Mutations in a minibinder against a Bacteriovorax nucleotidyl transferase domain protein

Target sequence: MLNFDNLTKDLVAKHNPKIILLYGSLSRGDYTPKSDIDVVCYTNVEGVSPDTREFEGRYLDAWLRPISDLNDIENLIYLKDAKVLFDRDGDAQDLLEKINDHFEQGPIELSESERLHWQSWTMKMLDRTYRGDIEANYRRTWLIYELLTIYFKFNQMWFEGSKLAFATLKEKDPKMFKQFEKVLKNPTDSILLKQLVYKVLKI

Starting binder sequence: MEEILARFPYPRARRGMEAAMNSPRYQRASPEDQEKIVQFGLSKVRYDVVGEGVERLKFFLDNLSDDELADFFN

In silico complex, binder last:
Amino acid sequence: MLNFDNLTKDLVAKHNPKIILLYGSLSRGDYTPKSDIDVVCYTNVEGVSPDTREFEGRYLDAWLRPISDLNDIENLIYLKDAKVLFDRDGDAQDLLEKINDHFEQGPIELSESERLHWQSWTMKMLDRTYRGDIEANYRRTWLIYELLTIYFKFNQMWFEGSKLAFATLKEKDPKMFKQFEKVLKNPTDSILLKQLVYKVLKI
Amino acid sequence: MEEILARFPYPRARRGMEAAMNSPRYQRASPEDQEKIVQFGLSKVRYDVVGEGVERLKFFLDNLSDDELADFFN
């Protein structure tokens, strides 16, 4: 089990923070010997700055942020699995509850303007896949990746990486999962790709 | 660079944006086009809670034609 007591003492002495949160692989438990220490310190500063250095054989990726940033829960979602290293005023648990409540609600719905932007971009990319040469086939793979993320955007779902995305799709929208599967298994079929595009865009 | 990277909360997204900003395509771009690339990266972190999409940004910049970059960011 990793121990952060020395790091916590160091950061408290240097920065006098309100809250220190550990996130990333060391917080989730999927770390390696080379994994960074990902830390955020909420302290009495006006701007954001790093405190990056080696600490006990790992790269410390520490960031100092204004305490006022804690009021903007929408921008704290990356901390949903964070562990509390330091909590001066006892506010950290309520903060994490608010972050998790927001995560459970899902991302904010795209505006009409944002939706039309992604629709326009997607149609331009689709048009570039029809030539059947190596460049067009390369575009096809990029388009398929973006279609997966666009599906999650259009359905107010967090994108947690492509592996988890396919697992979620298989569980919650198996018809869409099958459409992605068909496209991936049939790399030259323009009709299947177009059908997937229209389905993702809801047009 | 540090000011821009501060806007990317996920470690993978920060590393991805840093790699993109160090690319020749980004460094040769006008300040206006540099800002469009940054805004594209920021649009991904709104919904991508692991930063996978921003991690791929340098790859896309290195492999797009000039015409495609114009279409992609306009």

The target was a polymerase nucleotidyl transferase domain-containing protein from an unclassified Bacteriovorax, possibly a single domain of it. The site combined helical aromatic residues (Trp118, Trp121, Tyr138, Trp142, Tyr145), charged groups (Arg128, Arg139, Glu146, Lys153) and loops around Tyr78, Pro107 and Phe159. Binding was never measured, and all structures and outcomes came from a predictive model. Each mutant of the 74-residue binder was compared with the best design so far, called the template.

1. Binder loop residues Tyr10, which rested on target Tyr78, and Glu68, which formed salt bridges with target Arg128 and Arg139, were examined by mutating Tyr10 to Phe and Glu68 to Arg. Predicted binding was essentially unaffected, and the starting design remained the template. Phe10 kept the Tyr78 contact. Arg68 sat near like charges on target Arg128, Arg131 and Arg139 but touched Glu135, which may have offset the lost salt bridges.

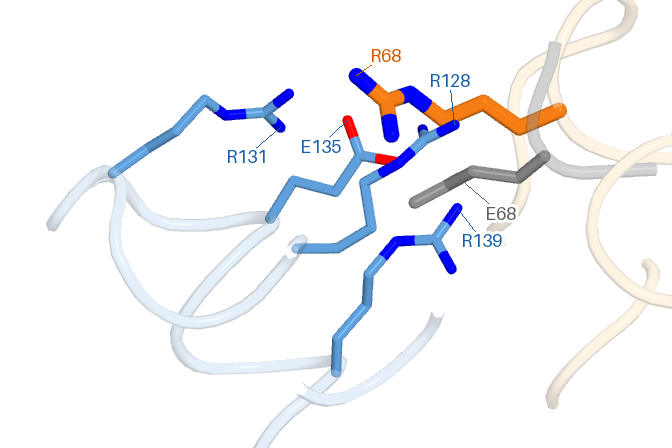
Glu68 to Arg, with the old side chain gray, the new one orange, and target Arg128, Arg131, Glu135 and Arg139 blue. The close-ups each come from a single predicted structure, whose polar contacts are dashed; the text goes by what most predictions agree on, which may be fewer bonds.

2. Pro11, in binder helix 2, lay against target Tyr23 and Asp38. The modelled interaction of the Pro11 to Lys mutant kept about the strength of the template's, and the mutation was not retained. Lys11 gave up both contacts for a salt bridge with target Asp36, apparently an even exchange.

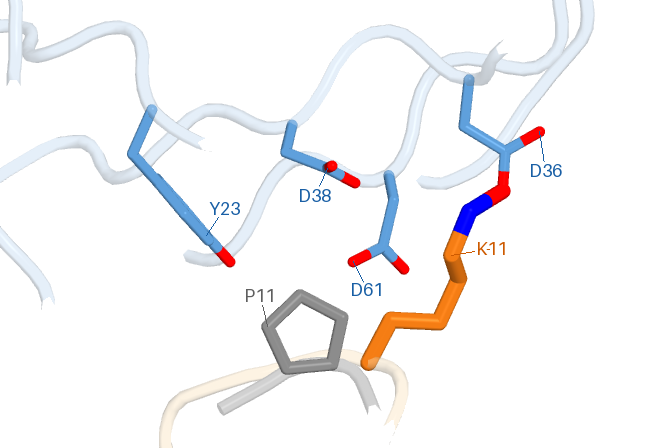
Pro11 to Lys, with target Tyr23, Asp36, Asp38 and Asp61.

3. Asp48, in the binder loop after helix 4, touched target Phe159. According to the model, Asp48 to Asn likely diminished binding, and it was discarded. The mutant could not be placed reliably on the target. The original contact did not explain why replacing a carboxylate with an amide of similar size should matter.

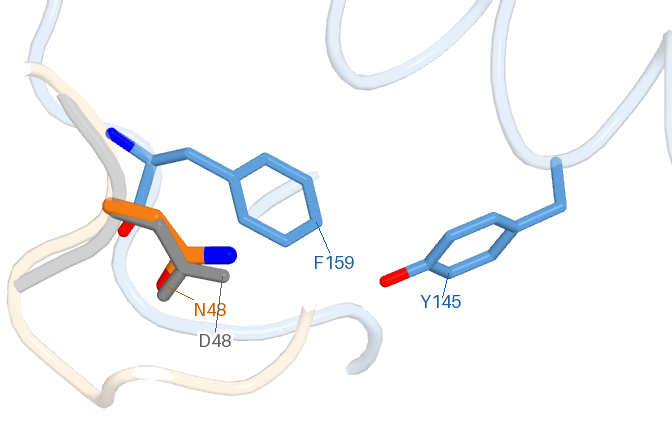
Asp48 to Asn, with target Tyr145 and Phe159.

4. Tyr47 to Phe was examined in binder helix 4, where the tyrosine contacted target Pro107, Leu110 and Lys153 and hydrogen-bonded to the backbones of Ile108 and Phe159. Predicted binding was unaffected, and the template stood. Phe47 lost only the Ile108 bond, while binder Arg46 gained bonds to the target backbone at Ile108 and Glu109. The ring thus seemed to matter more than its hydroxyl.

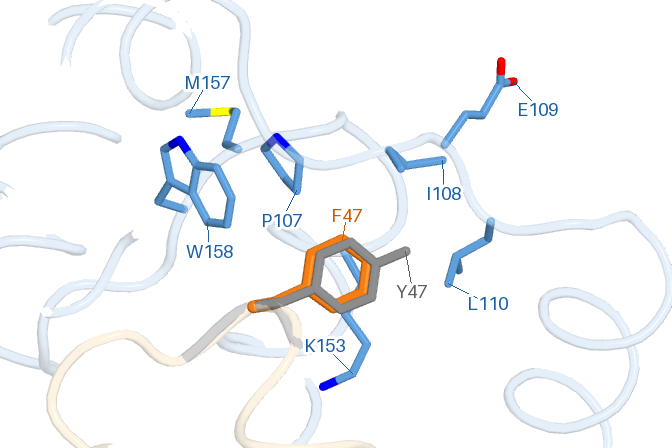
Tyr47 to Phe, with target Pro107, Ile108, Leu110 and Lys153.

5. Binder loop residue Val49 nestled against target Ile77, Trp158 and Glu160 and shared a backbone hydrogen bond with Phe159. Glu52, in binder helix 5, hydrogen-bonded to target Tyr145 and Ser162. With Val49 to Leu and Glu52 to Phe, the predicted interaction lost strength against the template, and the pair was dropped. Leu49 kept the valine's contacts and added target Phe103, whereas Phe52 only grazed Tyr145. The lost hydrogen bonds were a plausible cause, although neither mutation was tested alone.

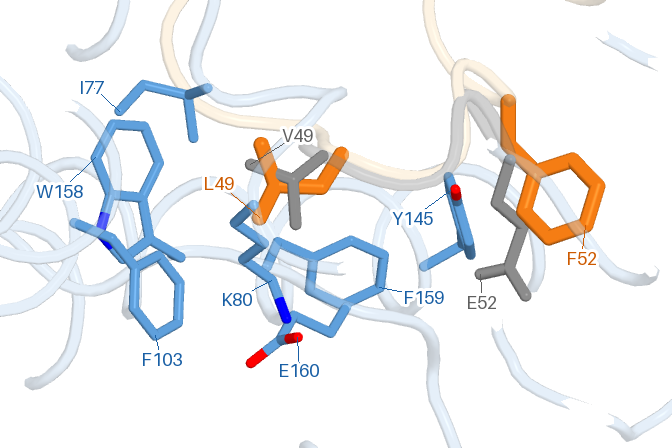
Val49 to Leu and Glu52 to Phe, with target Ile77, Phe103, Tyr145, Trp158 and Phe159.

6. Val49 to Phe, again beside target Ile77 and Trp158, was combined with Asp71 to Gln, at a binder loop residue that had formed a salt bridge with target Arg128. The model indicated that the pair likely diminished binding, and it was rejected. No dependable binding geometry emerged, so a poor fit of the ring could not be distinguished from loss of the charge pair.

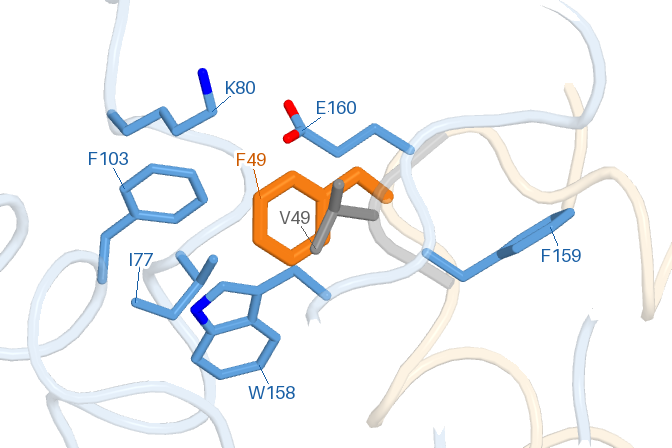
Val49 to Phe, with target Ile77, Phe103, Trp158 and Glu160.

7. Pro9 to Phe, at a binder loop residue touching target Tyr78, was examined with Val49 to Tyr, at the residue bonded to the target's Phe159 backbone. Predicted binding was about unchanged, and the template was kept. Phe9 extended to target Arg65 and Asn75. Tyr49 reached target Tyr78 and Phe103 and hydrogen-bonded to Glu160, but lost the backbone bond, so gains and losses may have cancelled.

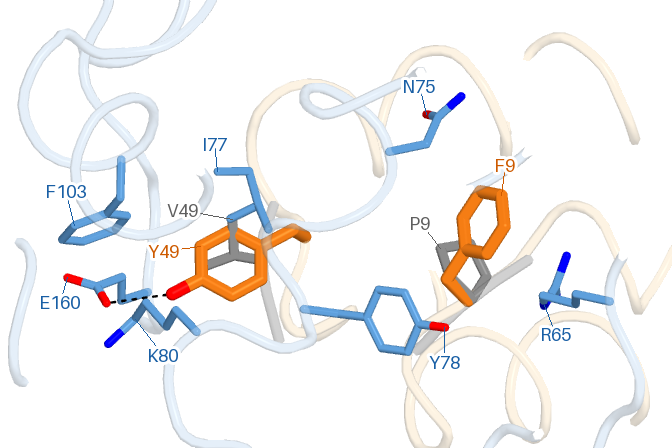
Pro9 to Phe and Val49 to Tyr, with target Arg65, Asn75, Tyr78, Phe103 and Glu160.

8. Val49 to Ala shortened the side chain lying against target Ile77, Trp158 and Glu160, and Glu52 to Gln neutralized the partner of target Tyr145 and Ser162. The computed interaction lost strength against the template, and both were discarded. Ala49 kept only its backbone bond to Phe159. Gln52 still bonded to the Ser162 backbone but lost the other hydrogen bonds. Either loss could have contributed.

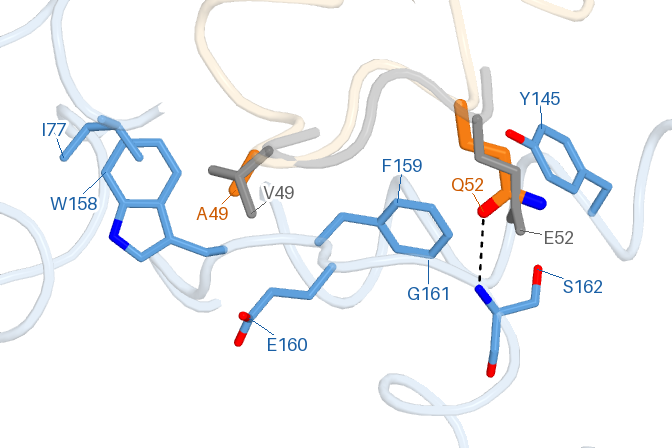
Val49 to Ala and Glu52 to Gln, with target Ile77, Tyr145, Trp158, Phe159 and Ser162.

9. Val49 to Asn was paired with Glu52 to Gln, altering the same contacts around target Trp158 and Tyr145. By the model's account, this likely diminished binding greatly, and the mutant was rejected. Its position on the target was uncertain. Because the preceding mutant also carried Gln52, asparagine appeared less suitable than alanine at position 49, perhaps because a polar amide was costly beside Ile77 and Trp158.

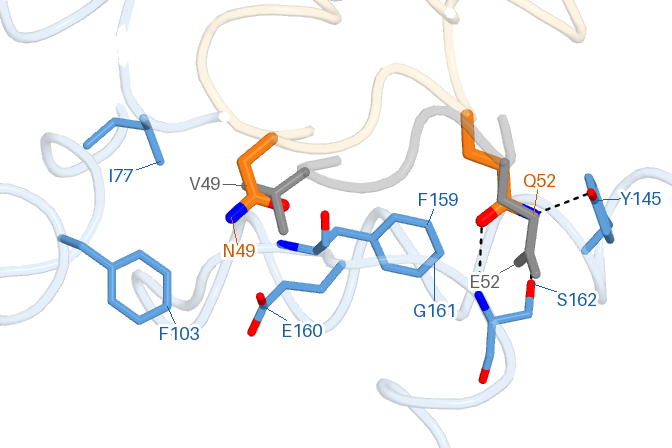
Val49 to Asn and Glu52 to Gln, with target Ile77, Phe103, Tyr145, Phe159 and Ser162.

10. Pro9 to Phe was examined alone, replacing the proline that touched target Tyr78. Predicted binding was enhanced, and this mutant became the template. Phe9 contacted target Arg65, Asn75 and Tyr78, probably because its broad ring covered surface that proline could not reach. In mutant 7, Tyr49 had apparently cancelled this benefit.

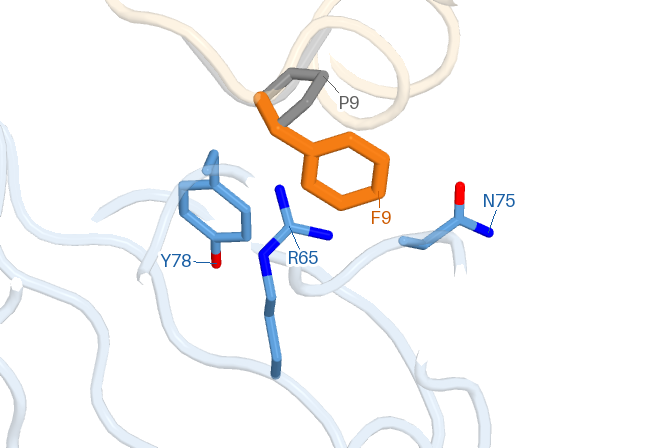
Pro9 to Phe, with target Arg65, Asn75 and Tyr78.

11. Asn74, the binder's C-terminal residue, only brushed target Lys124. The predicted interaction of the Asn74 to Gly mutant kept the template's strength, and the mutation was not adopted. Gly74 made no persistent contact, suggesting that this side chain had contributed little.

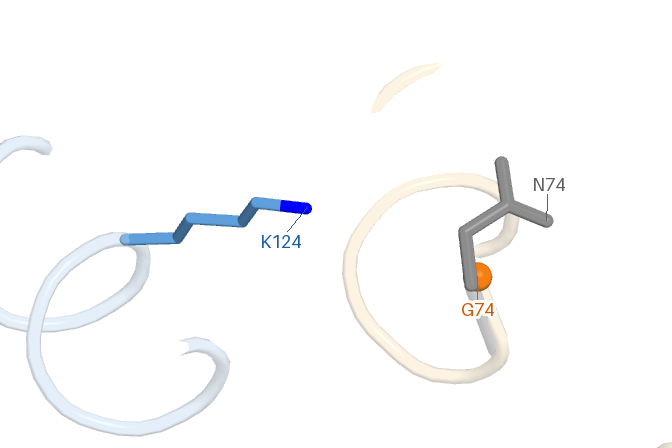
Asn74 to Gly, with target Lys124.

12. Tyr10 to Met and Tyr47 to Lys replaced the binder rings lying against target Tyr78 and against Pro107, Leu110 and Lys153, respectively. The model suggested that binding was likely much diminished, and the pair was dropped. No reliable complex was obtained. Lys47 would have put a positive charge beside Lys153 and removed a ring from a largely nonpolar patch, but a contribution from Met10 could not be excluded.

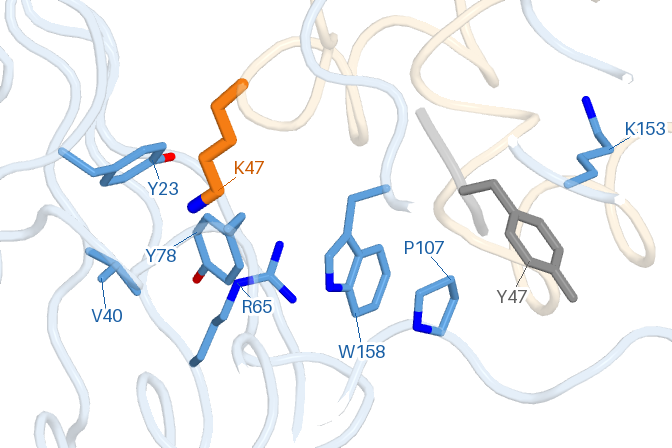
Tyr47 to Lys, overlaid on the template's pose, with target Pro107, Lys153 and Trp158.

13. Lys44 to Glu and Phe60 to Leu were examined together. Lys44, in binder helix 4, had formed a salt bridge with target Glu146, and Phe60, in helix 5, had rested on target Trp142. Predicted binding was greatly enhanced, and the mutant became the template. Glu44 paired with target Lys153, and Leu60 kept the Trp142 contact. Binder Arg56 took over Glu146, and binder Asp71 gained a salt bridge with target Lys124. Better charge pairing may have been responsible, although the share of each mutation was unresolved.

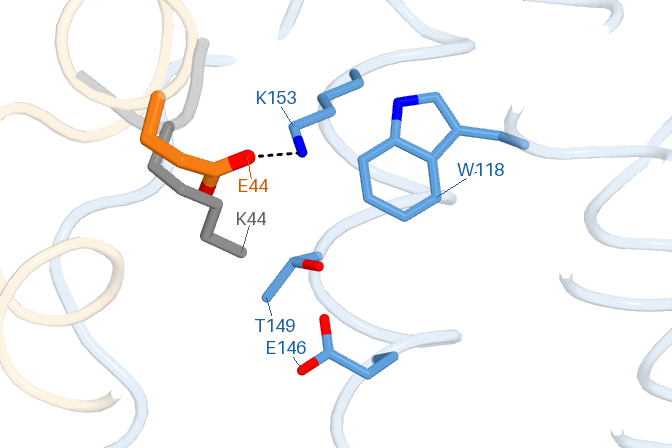
Lys44 to Glu, with target Trp118, Glu146, Thr149 and Lys153.

14. Tyr47 to Trp enlarged the ring contacting target Pro107, Ile108, Leu110 and Lys153, and Val50 to Tyr enlarged a binder loop residue touching target Glu160. The modelled interaction kept roughly the template's strength, and neither was retained. Trp47 preserved the contacts except Ile108, and Tyr50 added target Tyr78. Both positions seemed to have room for larger rings, with no net benefit from the pair.

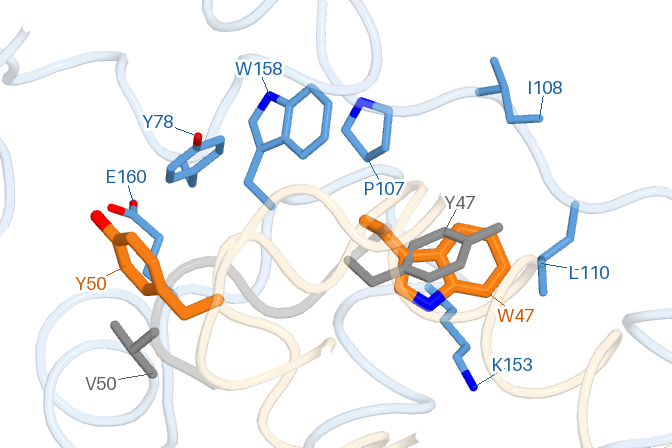
Tyr47 to Trp and Val50 to Tyr, with target Tyr78, Pro107, Leu110, Lys153 and Glu160.

15. Glu44 to Asp shortened the binder side chain paired with target Lys153. According to the model, it likely diminished binding, so Glu44 was kept. Asp44 still formed the salt bridge, and the contacts alone did not account for the loss. The shorter side chain may have reached Lys153 with poorer geometry.

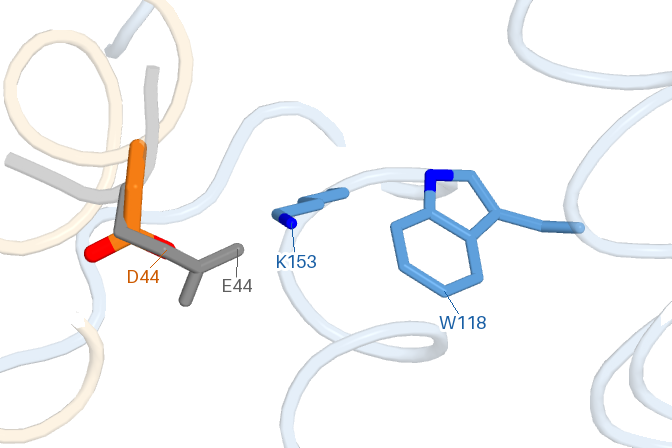
Glu44 to Asp, with target Trp118 and Lys153.

16. Tyr10 to Asn and Glu68 to Asp were examined together. In the template, Tyr10 touched target Tyr78, and Glu68 formed a salt bridge with target Arg139 only. Predicted binding was enhanced, and the mutant became the template. Asp68 bridged target Arg128 and Arg139, although it lay near the like charge of Glu135. Asn10 kept the Tyr78 contact, and binder Phe9 spread onto target Asp69, Asp72 and Leu76. Either the added salt bridge or a better seating of Phe9 could have explained the gain.

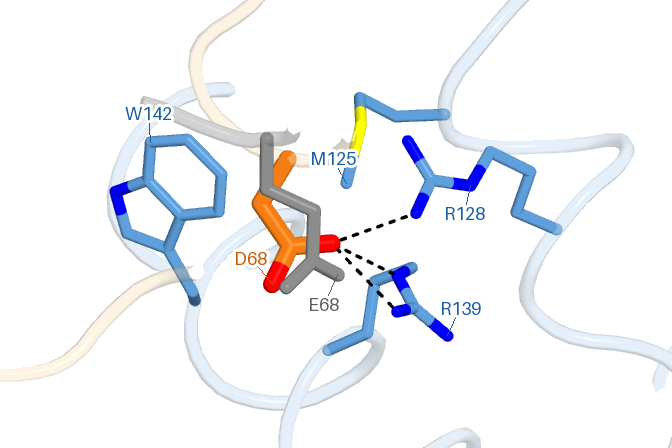
Glu68 to Asp, with target Met125, Arg128, Arg139 and Trp142.

17. Pro11 to Ala altered the binder residue now touching target Tyr23, Trp63 and Tyr78, and Tyr47 to Phe altered the ring beside target Pro107 and Ile108. The predicted interaction kept about the template's strength, and the pair was not adopted. Ala11 retained only Tyr23, adding a backbone hydrogen bond to it. Phe47 lost Ile108, and Phe9 lost its newest contacts. Salt bridges from binder Arg14 and Arg15 to target Asp61 and Asp36, respectively, may have compensated.

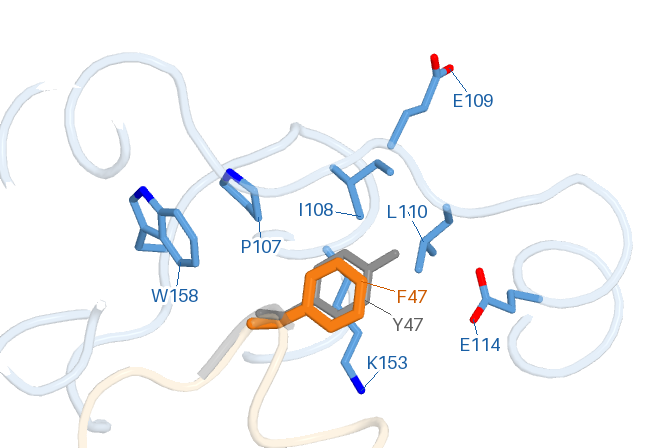
Tyr47 to Phe, with target Pro107, Ile108, Leu110 and Lys153.

Mutant 16 was the best design overall, with a confidently modelled interface and far better predicted binding than the starting design. It carried Pro9 to Phe, Tyr10 to Asn, Lys44 to Glu, Phe60 to Leu and Glu68 to Asp.

Final binder sequence: MEEILARFFNPRARRGMEAAMNSPRYQRASPEDQEKIVQFGLSEVRYDVVGEGVERLKFLLDNLSDDDLADFFN

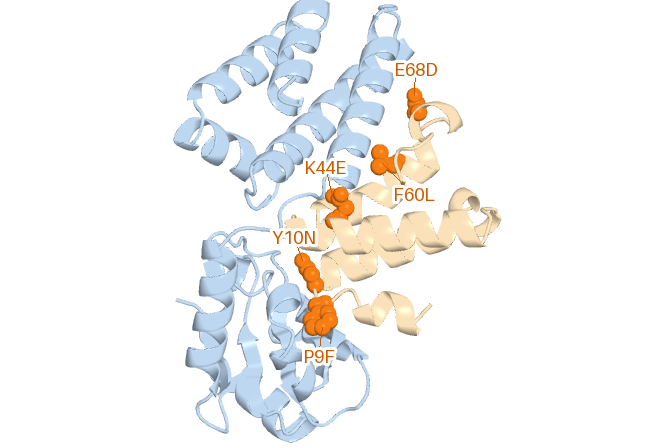
The final complex, with the target pale blue, the binder pale orange and the side chains that differ from the start as orange spheres.

The predictions favored phenylalanine at binder position 9, against target Arg65, Asn75 and Tyr78, and an aromatic ring at 47, against target Pro107, Leu110 and Lys153, where Tyr, Phe and Trp all served. At 44 they favored glutamate over aspartate as the partner of target Lys153. Leu60 against target Trp142, Asp68 between target Arg128 and Arg139, and Asn10 beside target Tyr78 were favored as members of pairs, although the charge at 68 did not appear essential.

Around target Phe159, the predictions favored keeping binder Asp48, the compact nonpolar Val49 with its backbone hydrogen bond, and Glu52 with its bonds to target Tyr145 and Ser162. Binder positions 11, 50 and 74 tolerated the changes tried. Asn48 and Asp44 were each disfavored alone. Lys47, Asn49 and replacements of Glu52 also appeared best avoided, although that evidence came from double mutants.